# Designing a minibinder against a Streptomyces NTF2 fold protein

The target is an NTF2 fold immunity protein domain-containing protein from Streptomyces, possibly a single domain of it.

Target sequence: MAGEAASEAVAAYRAMWADAEEASLTAHPQHPRLDDHAEKSALWLLQYVMTEARKTGVTLEGTVVAEPTVVKSGQDKVELRDCIDGSKWVQVKPGGSSDGLSGGRRRAEATVVRTSGDKWKVSDLYWEDVGTCTK

Starting minibinder: SRERRERRREGKRNLKRFVKNIPFIPNDDGDVESPFKYISLAAQELALSDAIEVLEEVLAEMIENGASEAKIEILKGVLEKFKAMQ

Computed backbone of the complex, before any changes:
Amino acid sequence: MAGEAASEAVAAYRAMWADAEEASLTAHPQHPRLDDHAEKSALWLLQYVMTEARKTGVTLEGTVVAEPTVVKSGQDKVELRDCIDGSKWVQVKPGGSSDGLSGGRRRAEATVVRTSGDKWKVSDLYWEDVGTCTK
Amino acid sequence: SRERRERRREGKRNLKRFVKNIPFIPNDDGDVESPFKYISLAAQELALSDAIEVLEEVLAEMIENGASEAKIEILKGVLEKFKAMQ
């Protein structure tokens, strides 16, 4: 019982990045899985990233390494901090490059909330520039 | 009530964080439709005047911190679209 909310919130946060990785393969801002573990500003931020990638003719491939720590834990709301590593989540276009979230480690913060049906979703996601944290 | 004032403050903080987090990607045609769309979504529960206040605050911070001219112009364009709704 103790820590169950924190564990589920961390799982939802990691699943959000997995959903974003899948959506980025086609840069689809309305990808059907993108709202599985994200809502509100977190979802809108991810959708914006996809929209801009699609507008410039790129997709992303690879993974985001996420190892969050719990900053504050409540029954229905968990706050996480992370040092995400996007160096392996790279833009793919003719010529290739690593722009956007790719290119290194970024300090990140997330708010994960329990929604209806006992599903956990990231409702707010914030990240800083490359080089703002080390693991 | 205190709860309403706290929700208003939280909404403004969330919008500010969202706008600061958007990777304003420069483009040649000056199109602001996608940042306007997503900033509008993030501002949808705020009064229009509150959203404008936050955007002006972020713009001032971007200028003070030496953000690129292209990023500043994108946010100015979004701000103008919000002001046109008043």

Every structure and every effect on binding described here is computed, not measured.

The first trial pairs R17I with I22T in the binder's first helix. Arg17 forms salt bridges with target Glu109 and Asp124 and rests on target Tyr126, while Ile22 lies against target Tyr48. The pair is predicted to weaken binding greatly. No reliable bound structure emerges, and either lost charge or lost hydrophobic contact could be responsible.

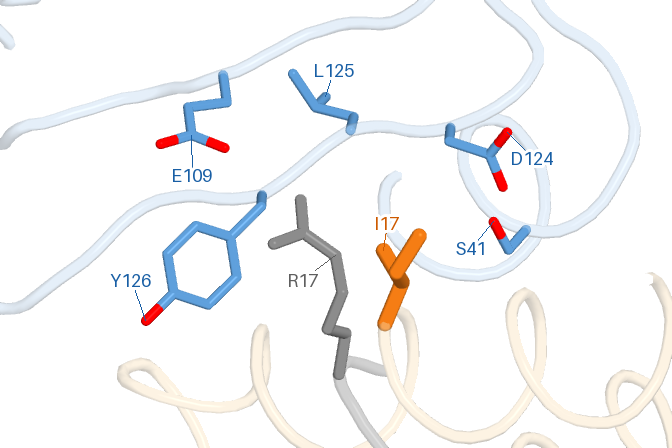
R17I near target Glu109, Asp124 and Tyr126, with the old side chain gray, the new one orange and target residues blue. These views use one predicted model apiece and draw its polar contacts as dashes; only those that persist from model to model count as bonds in the text.

The starting design remains the incumbent, the best so far and the base for each trial until displaced. P35M replaces a second-helix proline that sits against target Tyr48. The modelled interaction gets weaker. Methionine only grazes that ring, binder Pro23 loses it, and binder Asn21 loses its packing against target Trp127, suggesting that compact proline helps seat both helices.

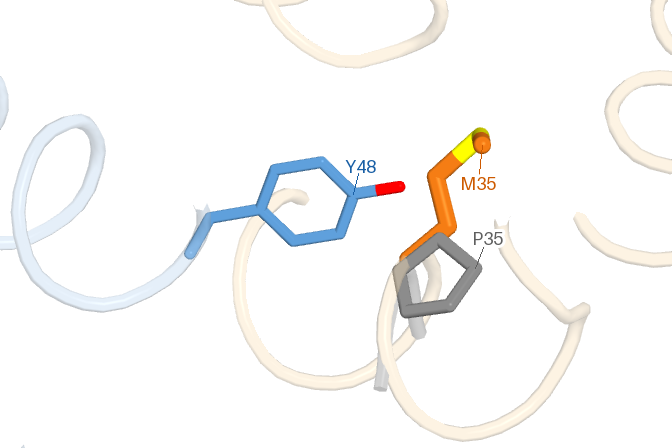
P35M beside target Tyr48.

Next come E10V, F18N and S34Y. Binder Glu10 has no lasting contact, Phe18 nestles against target Ser41, Trp44 and Leu45, and Ser34 hydrogen-bonds to target Glu52. The combination is predicted to be strongly deleterious, leaving no dependable pose. Polar asparagine on a largely hydrophobic patch is a plausible cause, though untested alone.

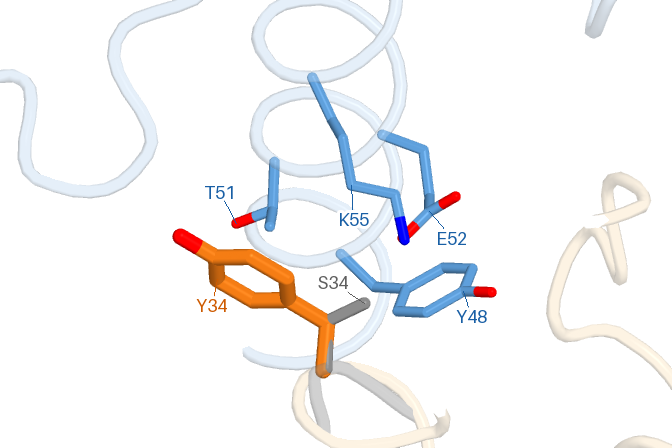
S34Y, overlaid on the incumbent's pose, near target Tyr48, Glu52 and Lys55.

F24Y and I25M alter the end of the first helix, where Phe24 brushes target Tyr48 and Ile25 leans on target Glu52. The edits are predicted to be neutral and are not kept. Met25 preserves the Glu52 contact and Tyr24 finds no steady partner, so little appears to change hands.

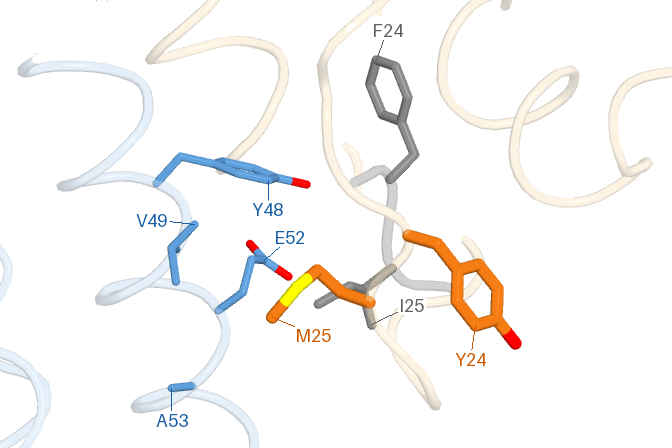
F24Y and I25M near target Tyr48, Val49 and Glu52.

R17I alone replaces the arginine that meets target Glu109, Asp124 and Tyr126. It is predicted to weaken binding. Isoleucine cannot form salt bridges and scarcely reaches Tyr126. The penalty is milder than in the first trial, implying that I22T does harm of its own there.

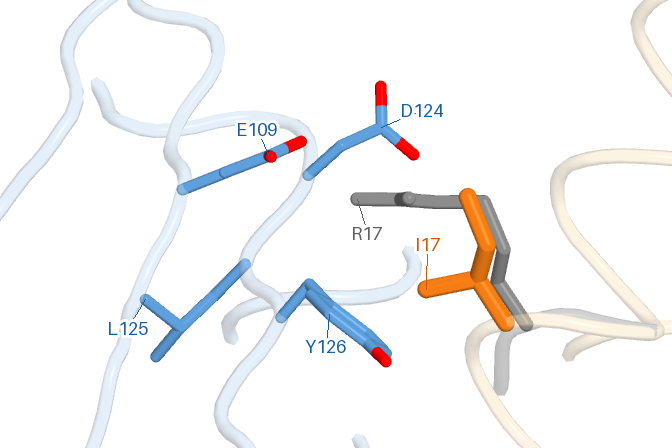
R17I facing target Glu109, Asp124 and Tyr126.

Another trial combines R17I with S34F and Q44Y. Besides the salt-bridging arginine, this changes binder Ser34, which bonds to target Glu52, and binder Gln44, which skims target Trp44. The modelled interaction gets much weaker, and the binder's placement becomes uncertain. One or both aromatics probably compound the cost of R17I.

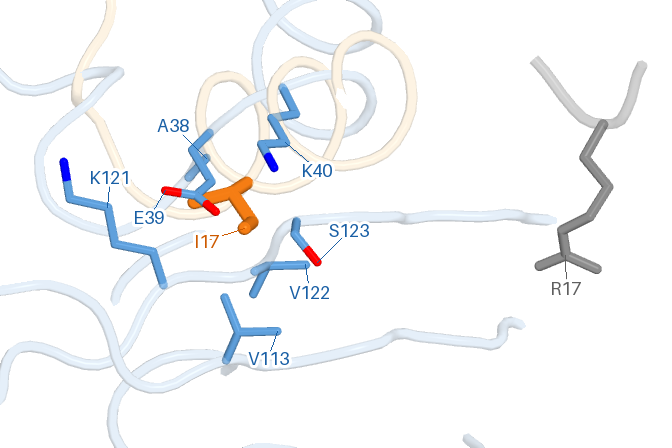
R17I, with the variant overlaid on the incumbent's pose and target Glu39, Lys40 and Lys121 drawn.

R17T puts a small polar residue where arginine reaches target Glu109, Asp124 and Tyr126. This is predicted to weaken binding sharply. The salt bridges vanish and only a faint touch on Tyr126 remains. Isoleucine does the same, so the contacts do not explain threonine's larger penalty.

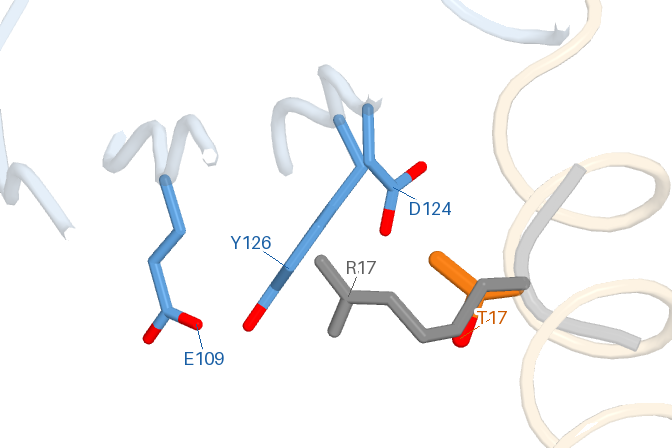
R17T opposite target Glu109, Asp124 and Tyr126.

R17Y offers an aromatic ring to those same partners of Arg17. The edit is predicted to be deleterious. Tyr17 keeps contact with target Tyr126, while binder Ile25 gains target Val49 and binder Asn27 gains target Glu52. Added packing apparently cannot replace charge pairing.

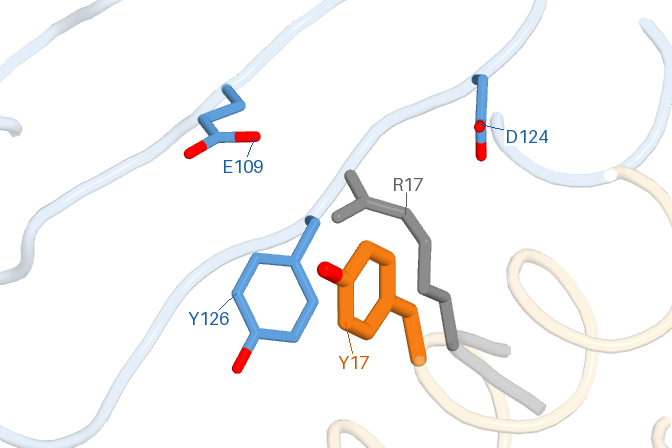
R17Y with target Glu109, Asp124 and Tyr126.

N21L, F24M and N27Y arrive together. Binder Asn21 contacts target Leu45, Tyr126 and Trp127 and hydrogen-bonds to the Trp127 backbone. Phe24 lightly touches target Tyr48, as loop residue Asn27 does target Lys55. The trio is predicted to strengthen binding and becomes the incumbent.

The pose shifts. Leu21 keeps the same neighbours without the hydrogen bond, and Met24 reaches target Glu128. Tyr27 spreads over target Glu52, Ala53, Thr56, Val58 and Gln91, hydrogen-bonding to the last. Target Tyr48 trades binder Pro23 for Ile25, and binder Asp31 approaches the like-charged target Glu52. Better hydrophobic matching may drive the gain, but no single edit can take the credit.

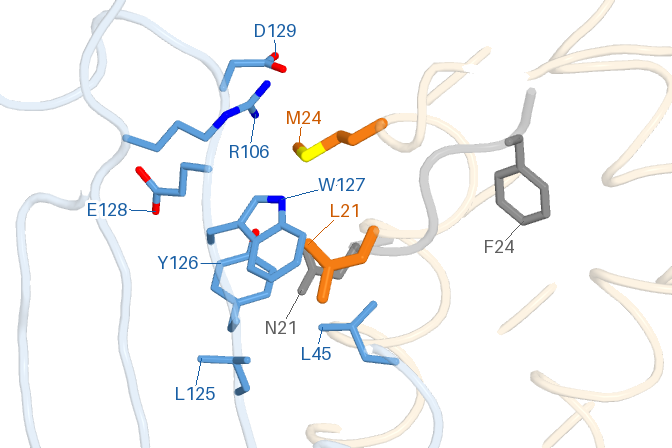
N21L and F24M near target Leu45, Tyr126, Trp127 and Glu128.

On this new base, Q44F swaps the second-helix glutamine that skims target Trp44. The modelled interaction is essentially unchanged, and the incumbent stays. Phe44 makes no lasting contact, and binder Tyr27 loses target Val58. The position seems too peripheral for a ring to help.

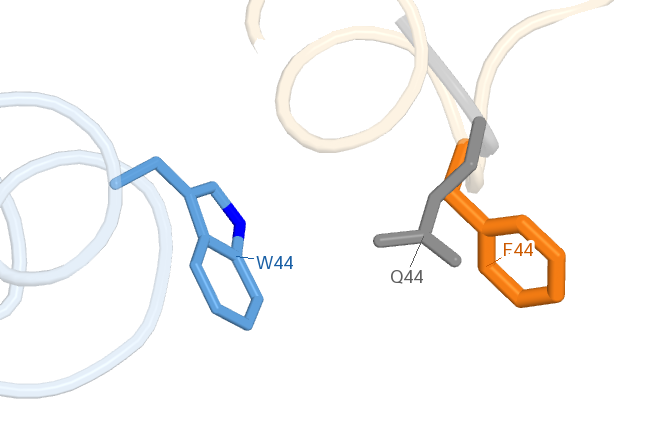
Binder edit Q44F near target Trp44.

R17G removes the side chain that engages target Glu109, Asp124 and Tyr126. Predicted binding weakens drastically, with no trustworthy pose. Glycine supplies neither charge nor packing, and it may also loosen the helix.

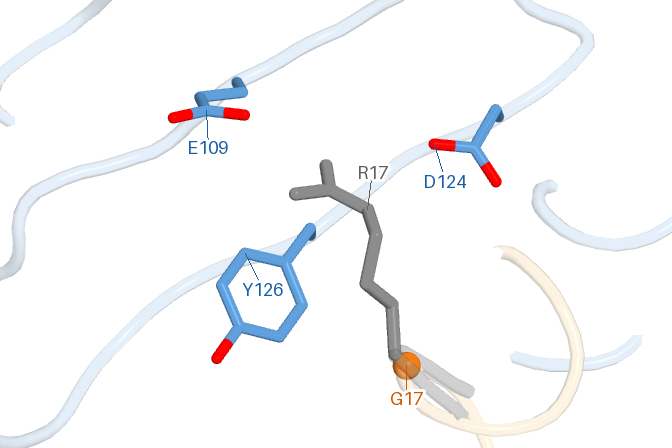
R17G, overlaid on the incumbent's pose, near target Glu109, Asp124 and Tyr126.

L21V shortens the binder residue lying against target Leu45, Tyr126 and Trp127. It is predicted to be beneficial and is carried forward. Valine retains those partners and binder Ile25 now reaches Trp127 too, although binder Tyr27 gives up target Ala53, Val58 and Gln91. A smaller hydrophobe may let the helix settle more snugly.

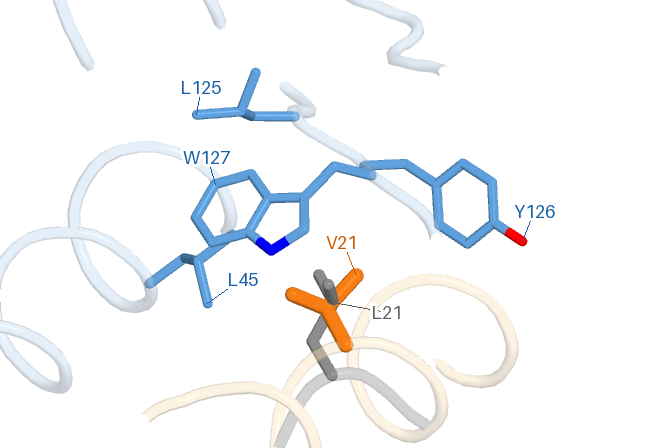
L21V among target Leu45, Tyr126 and Trp127.

F18L, P35Y and L41F span both helices. Binder Phe18 meets target Ser41, Trp44 and Leu45, Pro35 meets target Tyr48, and Leu41 meets target Trp44. The modelled interaction gets far weaker, and no convincing complex forms. Reshaping these side chains together probably spoils a close fit, though their shares cannot be separated.

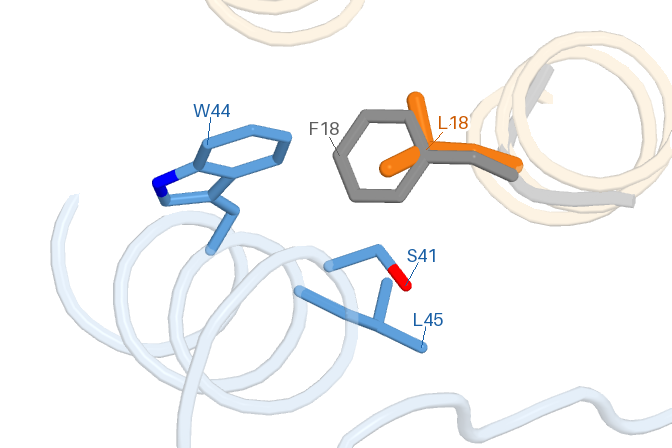
F18L beside target Ser41, Trp44 and Leu45.

In the binder's loop, P26A replaces a proline that grazes target Glu52 and Gln91, and Y27N replaces a tyrosine resting on Glu52. The pair is predicted to strengthen binding, giving a new incumbent.

Ala26 only brushes target Tyr48 and Glu52, but Asn27 forms hydrogen bonds with Glu52 involving both backbones and side chains. Binder Ile25 adds target Leu45, and binder Asp29 forms a salt bridge with target Lys55, at the price of nearing Glu52. Binder Ser34 loses its bond to Glu52. Removing proline may free the loop to position asparagine, though neither edit is tested alone.

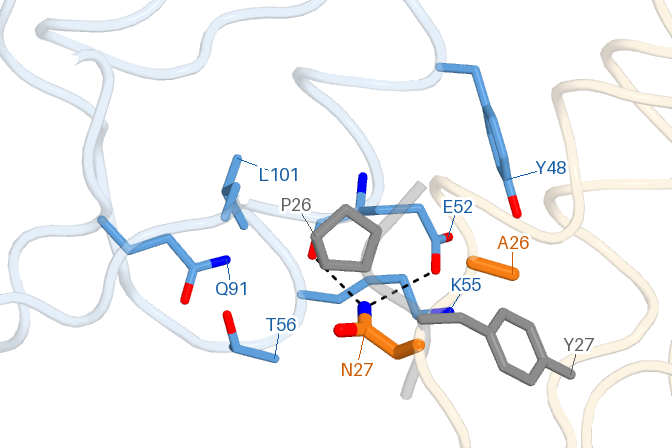
P26A and Y27N near target Tyr48, Glu52, Lys55 and Gln91.

Y38F removes a second-helix hydroxyl that hydrogen-bonds to target Thr51, from a ring lying against target Trp44, Gln47, Tyr48 and Thr51. The edit is predicted to be neutral and is not adopted. Phenylalanine keeps the packing, and binder Ser34 regains its bond to target Glu52. The ring seems to matter more than the hydroxyl.

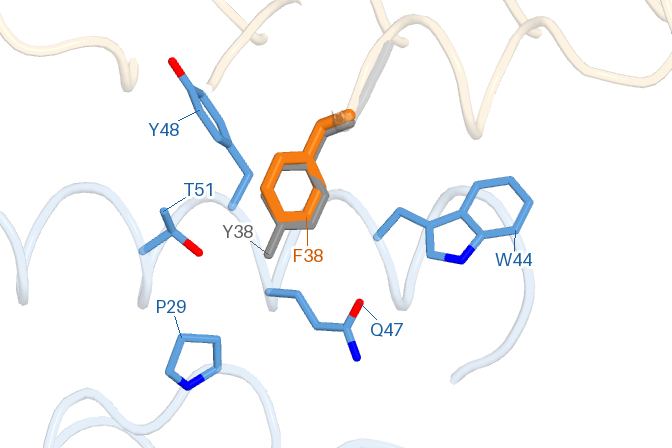
Y38F against target Trp44, Gln47, Tyr48 and Thr51.

R17M, V21Y and Y38R change the binder's salt-bridging arginine, its valine against target Leu45, Tyr126 and Trp127, and its ring beside target Trp44 and Tyr48. Together they are predicted to be severely deleterious, with no reliable placement. Lost salt bridges, crowding at position 21 and lost aromatic packing could each contribute.

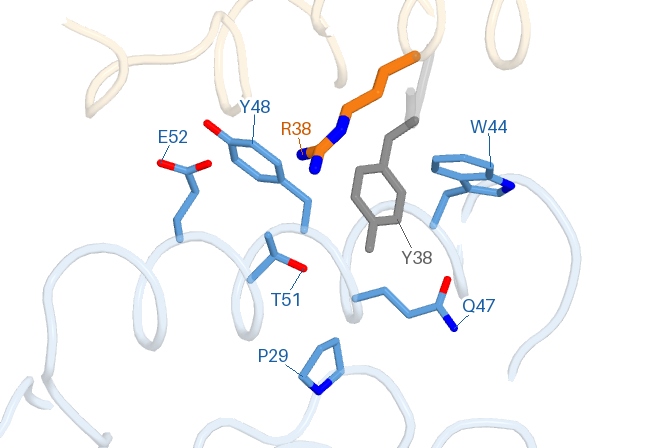
Y38R near target Trp44, Gln47, Tyr48 and Thr51.

The best design overall is the incumbent produced by P26A and Y27N. It differs from the start by N21V, F24M and P26A, with position 27 back to asparagine. It is predicted to bind far more strongly than the start, through a confidently modelled interface.

Its sequence: SRERRERRREGKRNLKRFVKVIPMIANDDGDVESPFKYISLAAQELALSDAIEVLEEVLAEMIENGASEAKIEILKGVLEKFKAMQ

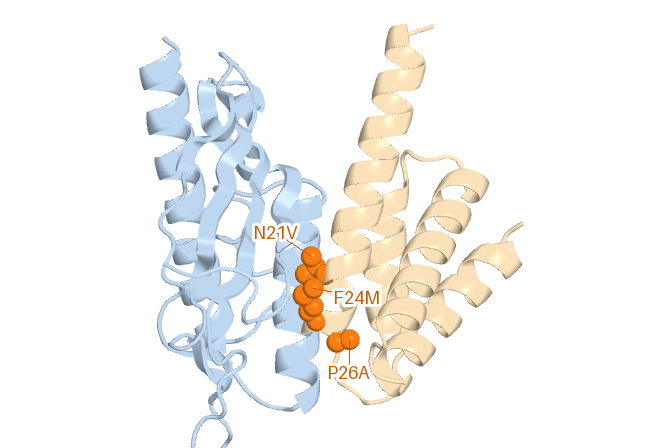
The whole final complex, with the target pale blue, the binder pale orange and side chains that differ from the start as orange spheres.

Against this target, the predictions favor a hydrophobic center flanked by polar anchors. One anchor is arginine at binder position 17, pairing with target Glu109 and Asp124. The other is a loop carrying Ala26 and Asn27, where the asparagine hydrogen-bonds to target Glu52 while binder Asp29 and Asp31 pair with target Lys55.

Between them, the predictions favor a small hydrophobe at binder position 21, valine over leucine, against target Leu45, Tyr126 and Trp127. Binder Phe18, Ile22, Ile25, Pro35 and Leu41 cover the patch around target Trp44, Leu45 and Tyr48, along with either tyrosine or phenylalanine at position 38. Binder Met24 lies along target Trp127 to Asp129. The predictions argue against uncharged replacements for Arg17 and methionine at position 35, and more tentatively, from combined edits, against polar residues or extra bulk in the hydrophobic center.